# Fitting a minibinder to a protein phosphatase

An aspartate in a surface loop marked the site studied here, on a protein phosphatase from Planctomycetota. A second aspartate lay nearby, along with a proline and the largely nonpolar faces of neighbouring helices. The binder was a helical protein of 79 residues.

Target sequence: MREIEPGRLWIGNSGDLQDPARWLPLNVEAVVELADSEPAAHLPRHLIHCRFPLADGGENPDWLIRIAAQTVADLIRDRIPTLVACAWGMSRSLVTVATGLALVRRSSIRQELLSLTATGPADVSPALVAQFQAVCERA

Starting binder: SRERLIRLLRNQIRYVTEMLEFLEAGEDAEFIVQLFQGMMNQLPVQADEDEEIPTDAESLMRFLRRFRRRVVRALRRVQ

The two are predicted to dock like this:
């Protein structure tokens, strides 16, 4: 689990979702769950819990990408302490968080993603990046 | 663990294949170089330290095809 914005934004993996003791003390208020094949997490009822079942590649429907990215952008914009997680925390979470940051900052998804890859483990699907750009960046 | 290593190696092969497809479609080689370099230190198979990563699309594709063969060989050793 890694901190992207101090006290406000974290990226994690399925192990973090299965062990809330790792992040509940951080006052996380929202959890965005992105894996399409992992068992659903069972979280305390007081949390905002969003689940967008993204595949790790270019085969996701455009509407699913849009709603996932916009939800993360809205949480970032409203300064809600948010954990975004997929299976490994190395592809889907990175791309979705990079896209949410780009929407809020009016910046490039590629630039935000490259900054995130410098913060820790990354193994990012290029096809996933291309699809998020096509759906969420204005030409 | 052995299962984690196999998953990482399979993902490396898939993602390098996607990078090759990106380049074959005429997309920006600079982005692929930056993405590849940013992930290098976290992956089980890495480029050699003295190996220069080409920045033009044709040379980069040849480099990535060689690199993919190295990853395929590494996967076979673990299986």
């Amino acid at each position: 689990m890694r901190e992207i914005e101090p006290g406000r934004l974290w990226i994690g993996n399925s192990g973090d979702l299965q062990d809330p003791a790792r992040w509940l003390p951080l006052n996380v208020e929202a959890v965005v769950e992105l894996a399409d094949s992992e068992p659903a997490a069972h979280l305390p009822r007081h949390l905002i819990h969003c689940r967008f079942p993204l595949a790790d590649g270019g085969e996701n429907p455009d509407w699913l990408i849009r709603i996932a990215a916009q939800t993360v952008a809205d949480l970032i914009r409203d300064r809600i302490p948010t954990l975004v997680a997929c299976a490994w925390g190395m592809s889907r979470s990175l791309v979705t968080v990079a896209t949410g940051l780009a929407l809020v900052r009016r910046s490039s998804i590629r630039q935000e993603l490259l900054s995130l890859t410098a913060t820790g483990p990354a193994d990012v699907s290029p096809a996933l990046v291309a699809q998020f750009q096509a759906v969420c960046e204005r030409a | 663990s052995r299962e984690r290593l196999i998953r990482l190696l399979r993902n490396q092969i898939r993602y390098v294949t996607e990078m090759l497809e990106f380049l074959e479609a005429g997309e920006d080689a600079e982005f692929i170089v930056q993405l590849f370099q940013g992930m290098m230190n976290q992956l089980p198979v890495q480029a050699d330290e003295d190996e220069e990563i080409p920045t033009d699309a044709e040379s980069l594709m040849r480099f990535l095809r060689r690199f993919r063969r190295r990853v395929v060989r590494a996967l076979r050793r673990v299986q």

All structures and binding effects were computed rather than measured, and these predictions may be mistaken.

At the start, the binder's first helix reached the target's Trp88, Asp56 and the stretch from Asp123 to Ala127. Its second helix met Arg110, Leu114 and the loop around Asp123. Each round made one change to the binder and compared it with the reference, the best design up to that point.

## 1. Leucine 35 to asparagine

Leu35, in the binder's second helix, rested against the target's Pro126. With asparagine there, the design scored far below the reference and had no reliable docking position. A proline ring offers a nonpolar surface, which probably suited leucine better than a polar amide.

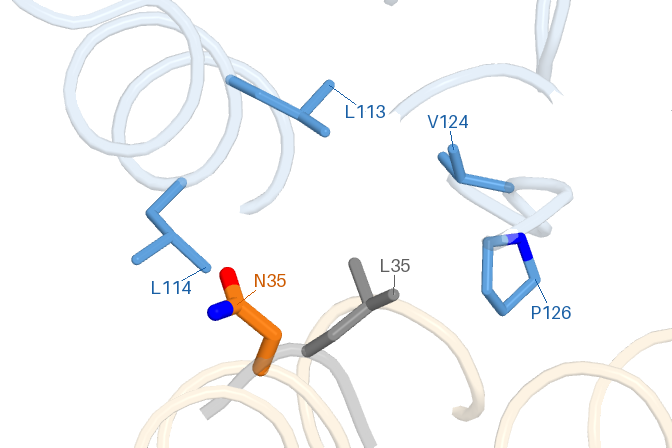
Leucine 35 (gray) to asparagine (orange), overlaid on the earlier pose, with the target's Leu113, Leu114, Val124 and Pro126 in blue. Here and below, any dashes link polar atoms that lie close in one sampled model; the text counts only contacts that most of the models share.

## 2. Methionine 19 to arginine

Met19, in the first helix, also touched the target's Pro126. Arginine was predicted to leave binding about the same and was not kept. It still touched Pro126, formed a salt bridge with Asp123 and hydrogen-bonded to the Val124 backbone. However, the binder shifted, and its Arg14 lost a salt bridge to Asp56, so gains and losses may have cancelled.

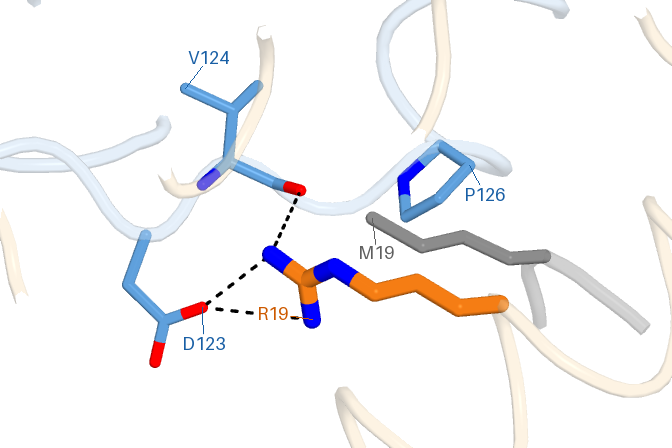
Methionine 19 to arginine, with the target's Asp123, Val124 and Pro126.

## 3. Phenylalanine 22 to tyrosine

Phe22, in the first helix, grazed the target's Arg110 and Ala130. Tyrosine was expected to hurt binding, and the placement of the binder became uncertain. Its added hydroxyl may have lacked room or a partner, though such light contacts did not settle the cause.

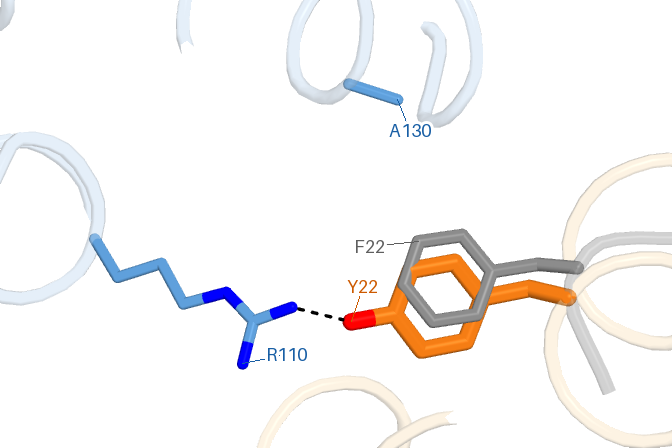
Phenylalanine 22 to tyrosine, beside the target's Arg110 and Ala130.

## 4. Leucine 8 to isoleucine

Leu8, in the first helix, only brushed the target's Asp123. The isoleucine version scored level with the reference, which stayed in place. Ile8 made no lasting contact, and the binder's Tyr15 and Met39 lost some packing. This peripheral position seemed to tolerate either isomer.

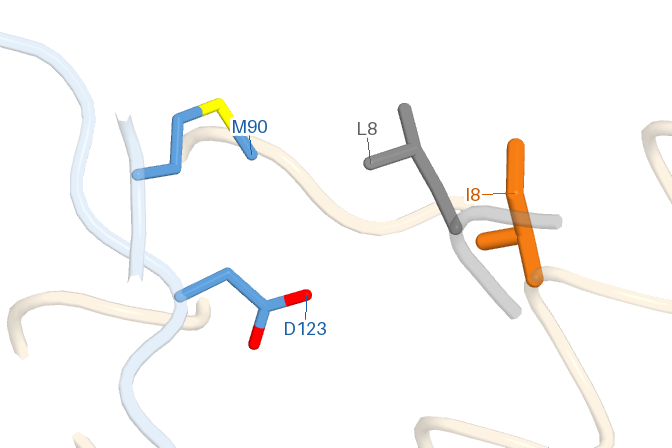
Leucine 8 to isoleucine, with the target's Met90 and Asp123.

## 5. Leucine 43 to glutamine

Leu43, in the loop after the second helix, lay against the target's Asp123. Glutamine was predicted to boost binding, and this design became the reference. Gln43 hydrogen-bonded to Asp123, while the binder's Gln42 gained contacts with Met90 and Ala122. The likely benefit was that a carboxylate now faced a hydrogen-bond donor instead of a hydrocarbon.

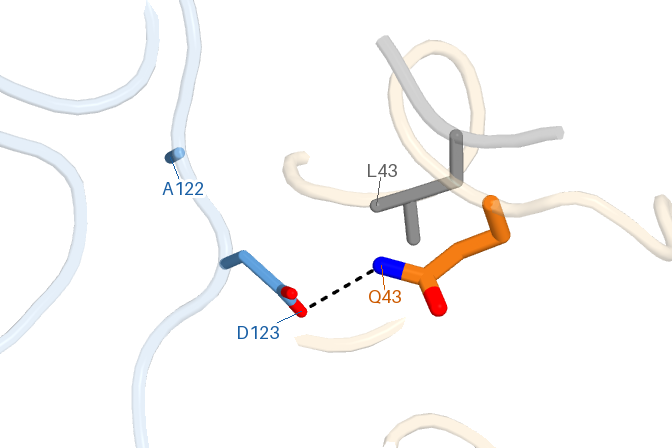
Leucine 43 to glutamine, near the target's Ala122 and Asp123.

## 6. Tyrosine 15 to phenylalanine

Tyr15, in the first helix, hydrogen-bonded to the target's Asp56 and the backbone of Asp123, and lay along residues 123 to 126. The phenylalanine design was predicted to bind far more weakly, with no dependable pose. Only a hydroxyl had been removed, which suggested that this acidic spot needed a donor.

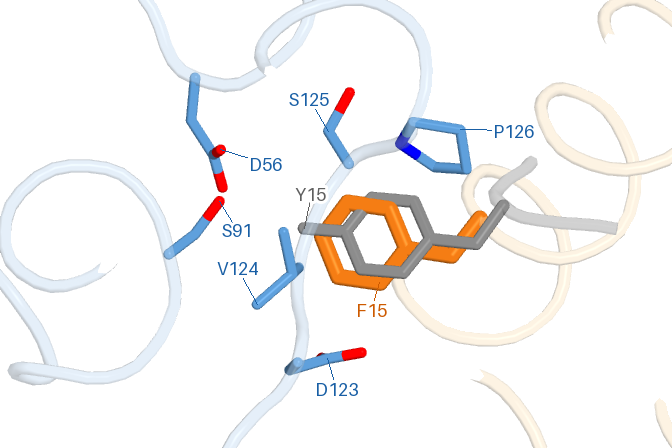
Tyrosine 15 to phenylalanine, among the target's Asp56, Ser91 and Asp123 to Pro126.

## 7. Arginine 14 to histidine

Arg14, in the first helix, held the target's Asp56 through a salt bridge and a hydrogen bond to its backbone. Histidine was expected to hurt badly, and no clear binding mode emerged. Being shorter and mostly uncharged at neutral pH, it probably could not reproduce either interaction.

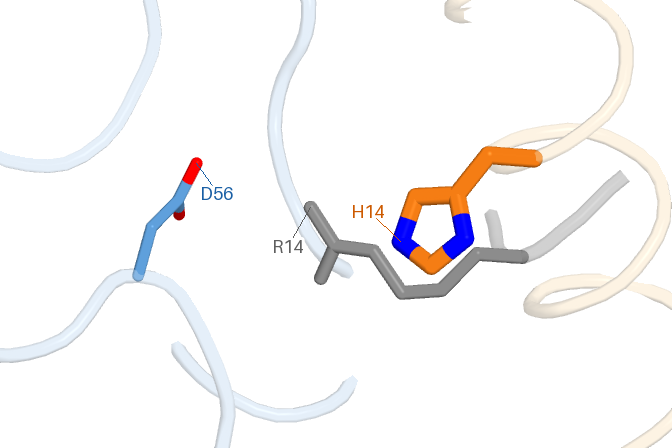
Arginine 14 to histidine, opposite the target's Asp56.

## 8. Phenylalanine 22 to aspartate

In the current reference, the binder's Phe22 sat more firmly against the target's Arg110 and Ala130. Aspartate scored far below it and left the pose unresolved. The nearby positive charge evidently did not make an acid welcome. Together with the tyrosine result, this pointed to a preference for a fully nonpolar ring.

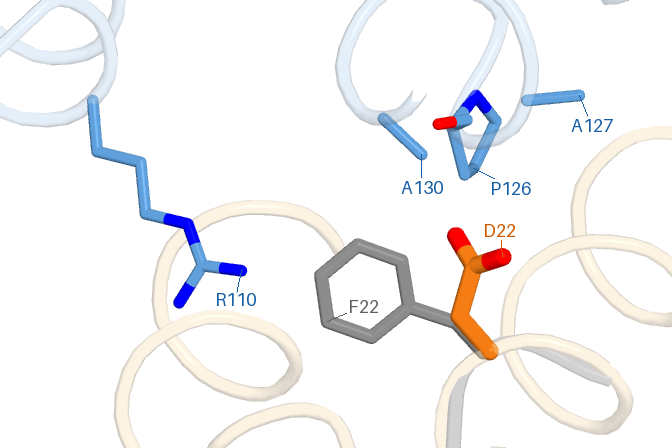
Phenylalanine 22 to aspartate, overlaid on the earlier pose, with the target's Arg110, Pro126, Ala127 and Ala130.

## 9. Glutamate 18 to methionine

Glu18, in the first helix, hydrogen-bonded to the target's Ser125 and the backbone of Ala127, and touched Pro126 and Ala127. Methionine was predicted to diminish binding sharply, and the complex could not be modelled with confidence. Backbone NH groups are exposed where a helix begins, as it does here, and methionine probably could not satisfy them as a carboxylate could.

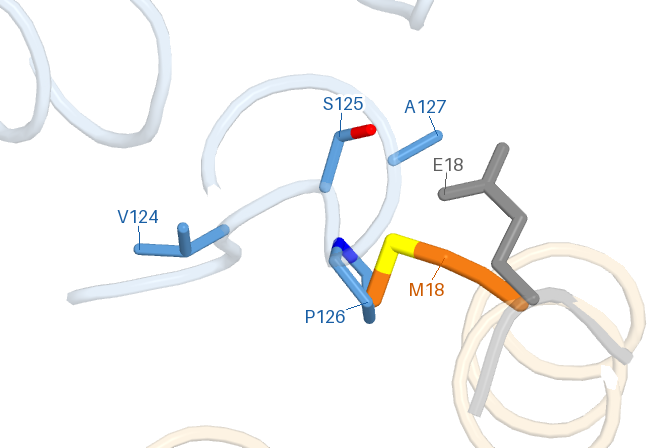
Glutamate 18 to methionine, overlaid on the earlier pose, with the target's Val124 to Ala127.

## 10. Glutamate 18 to serine

The same Glu18, bonded to the target's Ser125 and Ala127, was next replaced by serine. This design also fell far below the reference and lacked a trustworthy pose. Serine is polar, but short and neutral. With methionine offering length alone and serine polarity alone, the position appeared to need both, and perhaps the charge too.

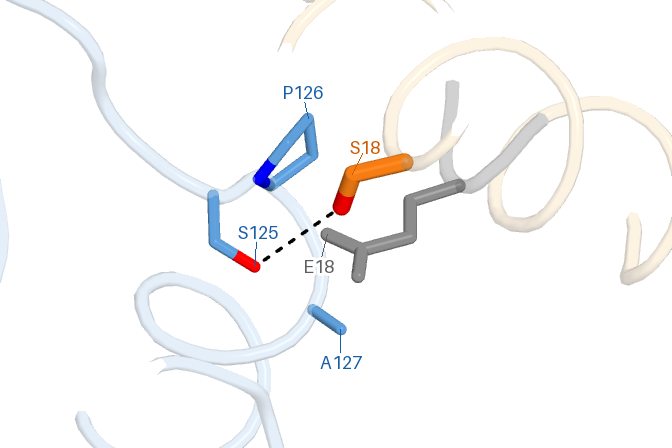
Glutamate 18 to serine, with the target's Ser125, Pro126 and Ala127.

## 11. Arginine 4 to glutamate

Arg4, early in the first helix, had touched the target's Trp88 at the start but had no persistent contact in the reference. Reversing its charge was expected to hurt, so arginine stayed. Glu4 had no partner either. Elsewhere, a few contacts appeared, while the binder's Phe22 lost Arg110 and its Gln42 lost packing with Met90 and Ala122. The contacts did not reveal how this distant effect arose.

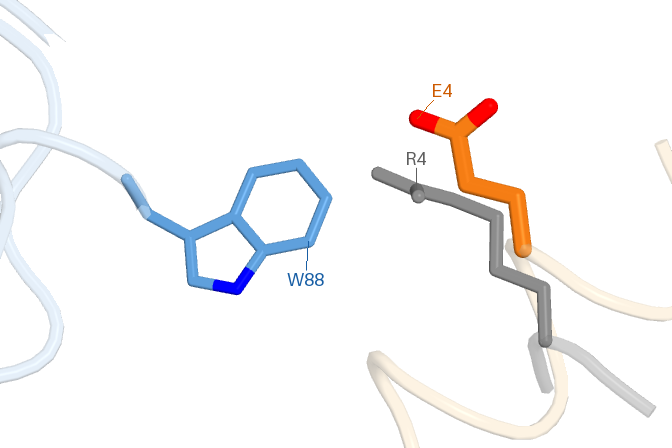
Arginine 4 to glutamate, with the target's Trp88.

## 12. Glutamine 34 to valine

Gln34, in the second helix, leaned on the target's Leu114. Predicted binding was much weaker with valine, and the docking was uncertain. Although nonpolar like its intended neighbourhood's leucine, valine is short, branches near the backbone and favours helices less, any of which could have contributed.

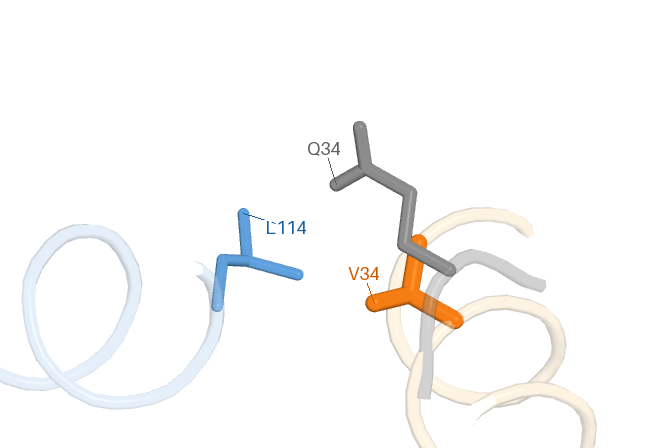
Glutamine 34 to valine, beside the target's Leu114.

## 13. Glutamine 34 to phenylalanine

Phenylalanine was then tried in place of Gln34, opposite the target's Leu114. It too scored far below the reference, without a settled pose. Since both a small and a large hydrophobic residue fared poorly, glutamine's slim, flexible shape or polar tip may have mattered. Its one contact could not explain the size of the losses.

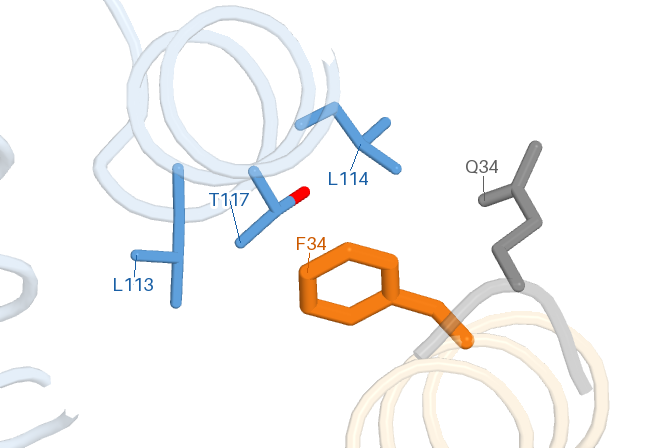
Glutamine 34 to phenylalanine, with the target's Leu113, Leu114 and Thr117.

## 14. Glycine 38 to proline

Gly38, in the second helix, came just within reach of the target's Thr117. Proline was predicted to diminish binding and was dropped. It made no stable contact, and the binder's Phe22 and Gln42 lost touch with Arg110 and Met90 respectively, although Gln42 gained a hydrogen bond to the Ala122 backbone. Proline lacks a backbone NH and may have distorted the helix.

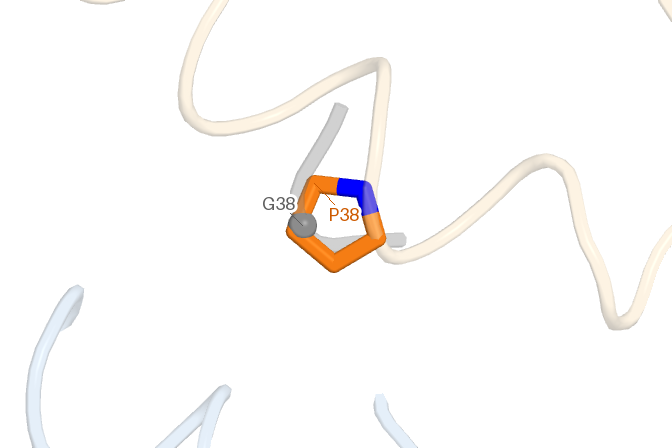
Glycine 38 to proline, with no target residue close enough to be drawn.

## 15. Tyrosine 15 to arginine

The binder's Tyr15 still linked the target's Asp56 to the Asp123 backbone. With arginine in its place, the design was predicted to bind far more tightly and became the reference. Arg15 formed salt bridges with both aspartates, kept the backbone hydrogen bond and lay along residues 123 to 125. The binder's Phe31 and Leu35 also gained contacts with Leu113 and Val124 respectively. The series suggested a simple order for this acidic spot: a charged donor first, a neutral donor next and a bare ring last.

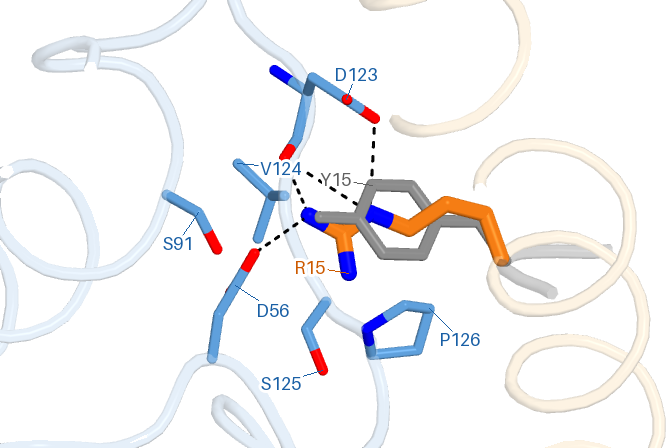
Tyrosine 15 to arginine, among the target's Asp56, Ser91 and Asp123 to Pro126.

## 16. Glycine 38 to asparagine

In the new reference, the binder's Gly38 had no consistent contact with the target. Asparagine was expected to help and was carried forward. It hydrogen-bonded to the target's Thr117 and the backbone of Leu114, and nestled against Thr117 and Ala118. Unlike proline, it apparently filled the gap with useful polar groups while preserving the helix backbone.

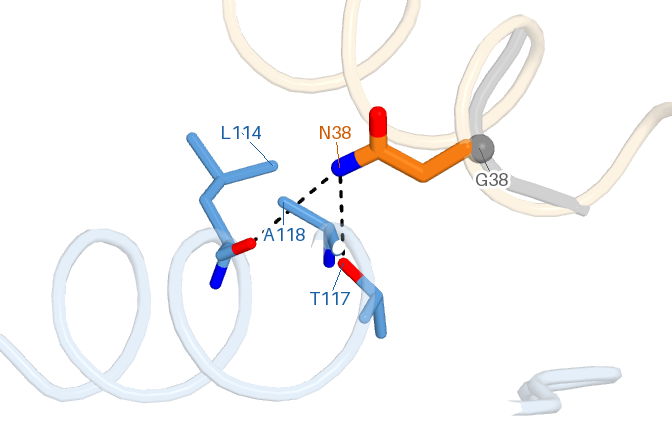
Glycine 38 to asparagine, with the target's Leu114, Thr117 and Ala118.

## 17. Glutamine 43 to glutamate

The binder's Gln43 was hydrogen-bonded to the target's Asp123. Glutamate scored below the reference, so glutamine remained. The change put one negative charge close to another. As the two side chains have nearly the same shape, repulsion and the loss of the donor were the likely causes.

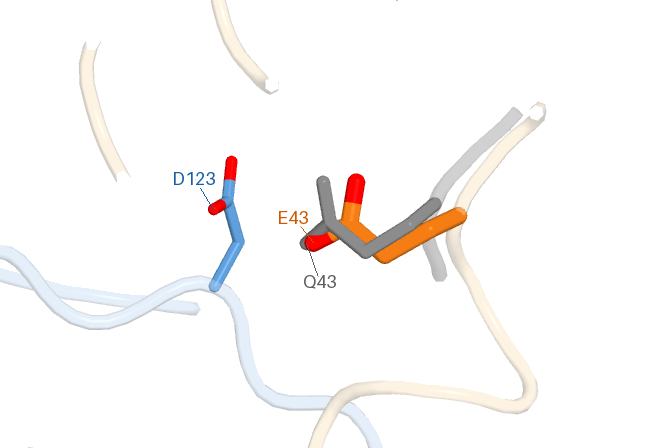
Glutamine 43 to glutamate, next to the target's Asp123.

## The final design

The best design came from round 16 and carried three changes: leucine 43 to glutamine, tyrosine 15 to arginine and glycine 38 to asparagine. It scored far above the starting binder, and its interface was predicted with confidence.

Final binder: SRERLIRLLRNQIRRVTEMLEFLEAGEDAEFIVQLFQNMMNQQPVQADEDEEIPTDAESLMRFLRRFRRRVVRALRRVQ

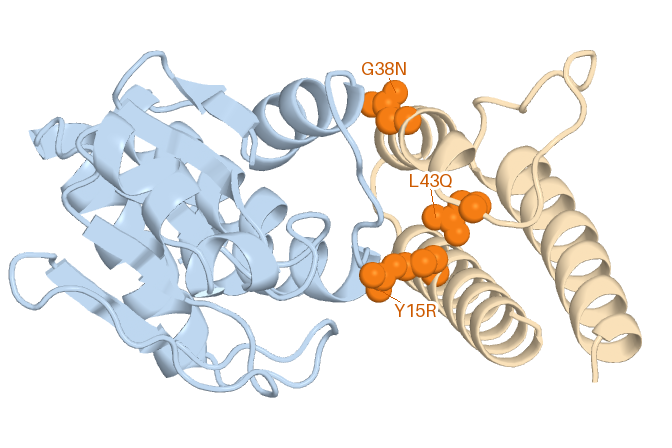
The final complex, with the target in pale blue, the binder in pale orange and the side chains that differ from the start as orange spheres.

## What this target wants from a binder

Above all, the predictions favoured donors and positive charge around the target's Asp56 and Asp123. On the binder, that meant arginine at 14, arginine at 15 bridging both acids, and glutamine at 43. They also favoured glutamate at 18, facing the target's Ser125 and Ala127, and asparagine at 38, facing Thr117 and the Leu114 backbone.

Alongside these polar anchors, the preferred binder residues were phenylalanine at 22, leucine at 35 and glutamine at 34, covering the surface around the target's Pro126, Ala130 and Leu114. The binder's Phe31, Met39 and Gln42 added packing, Asn11 bonded to Asp123 and Glu27 paired with Arg110, but none of these was tested.

The predictions argued against an acid at binder positions 4, 22 or 43, a side chain without a donor at 15, and proline in the helix at 38. They also disfavoured added polarity at 22 or 35, valine or phenylalanine at 34, and giving up the long charged side chains at 14 and 18. An extra salt bridge, as at 19, brought no predicted gain when an existing one was lost along with it.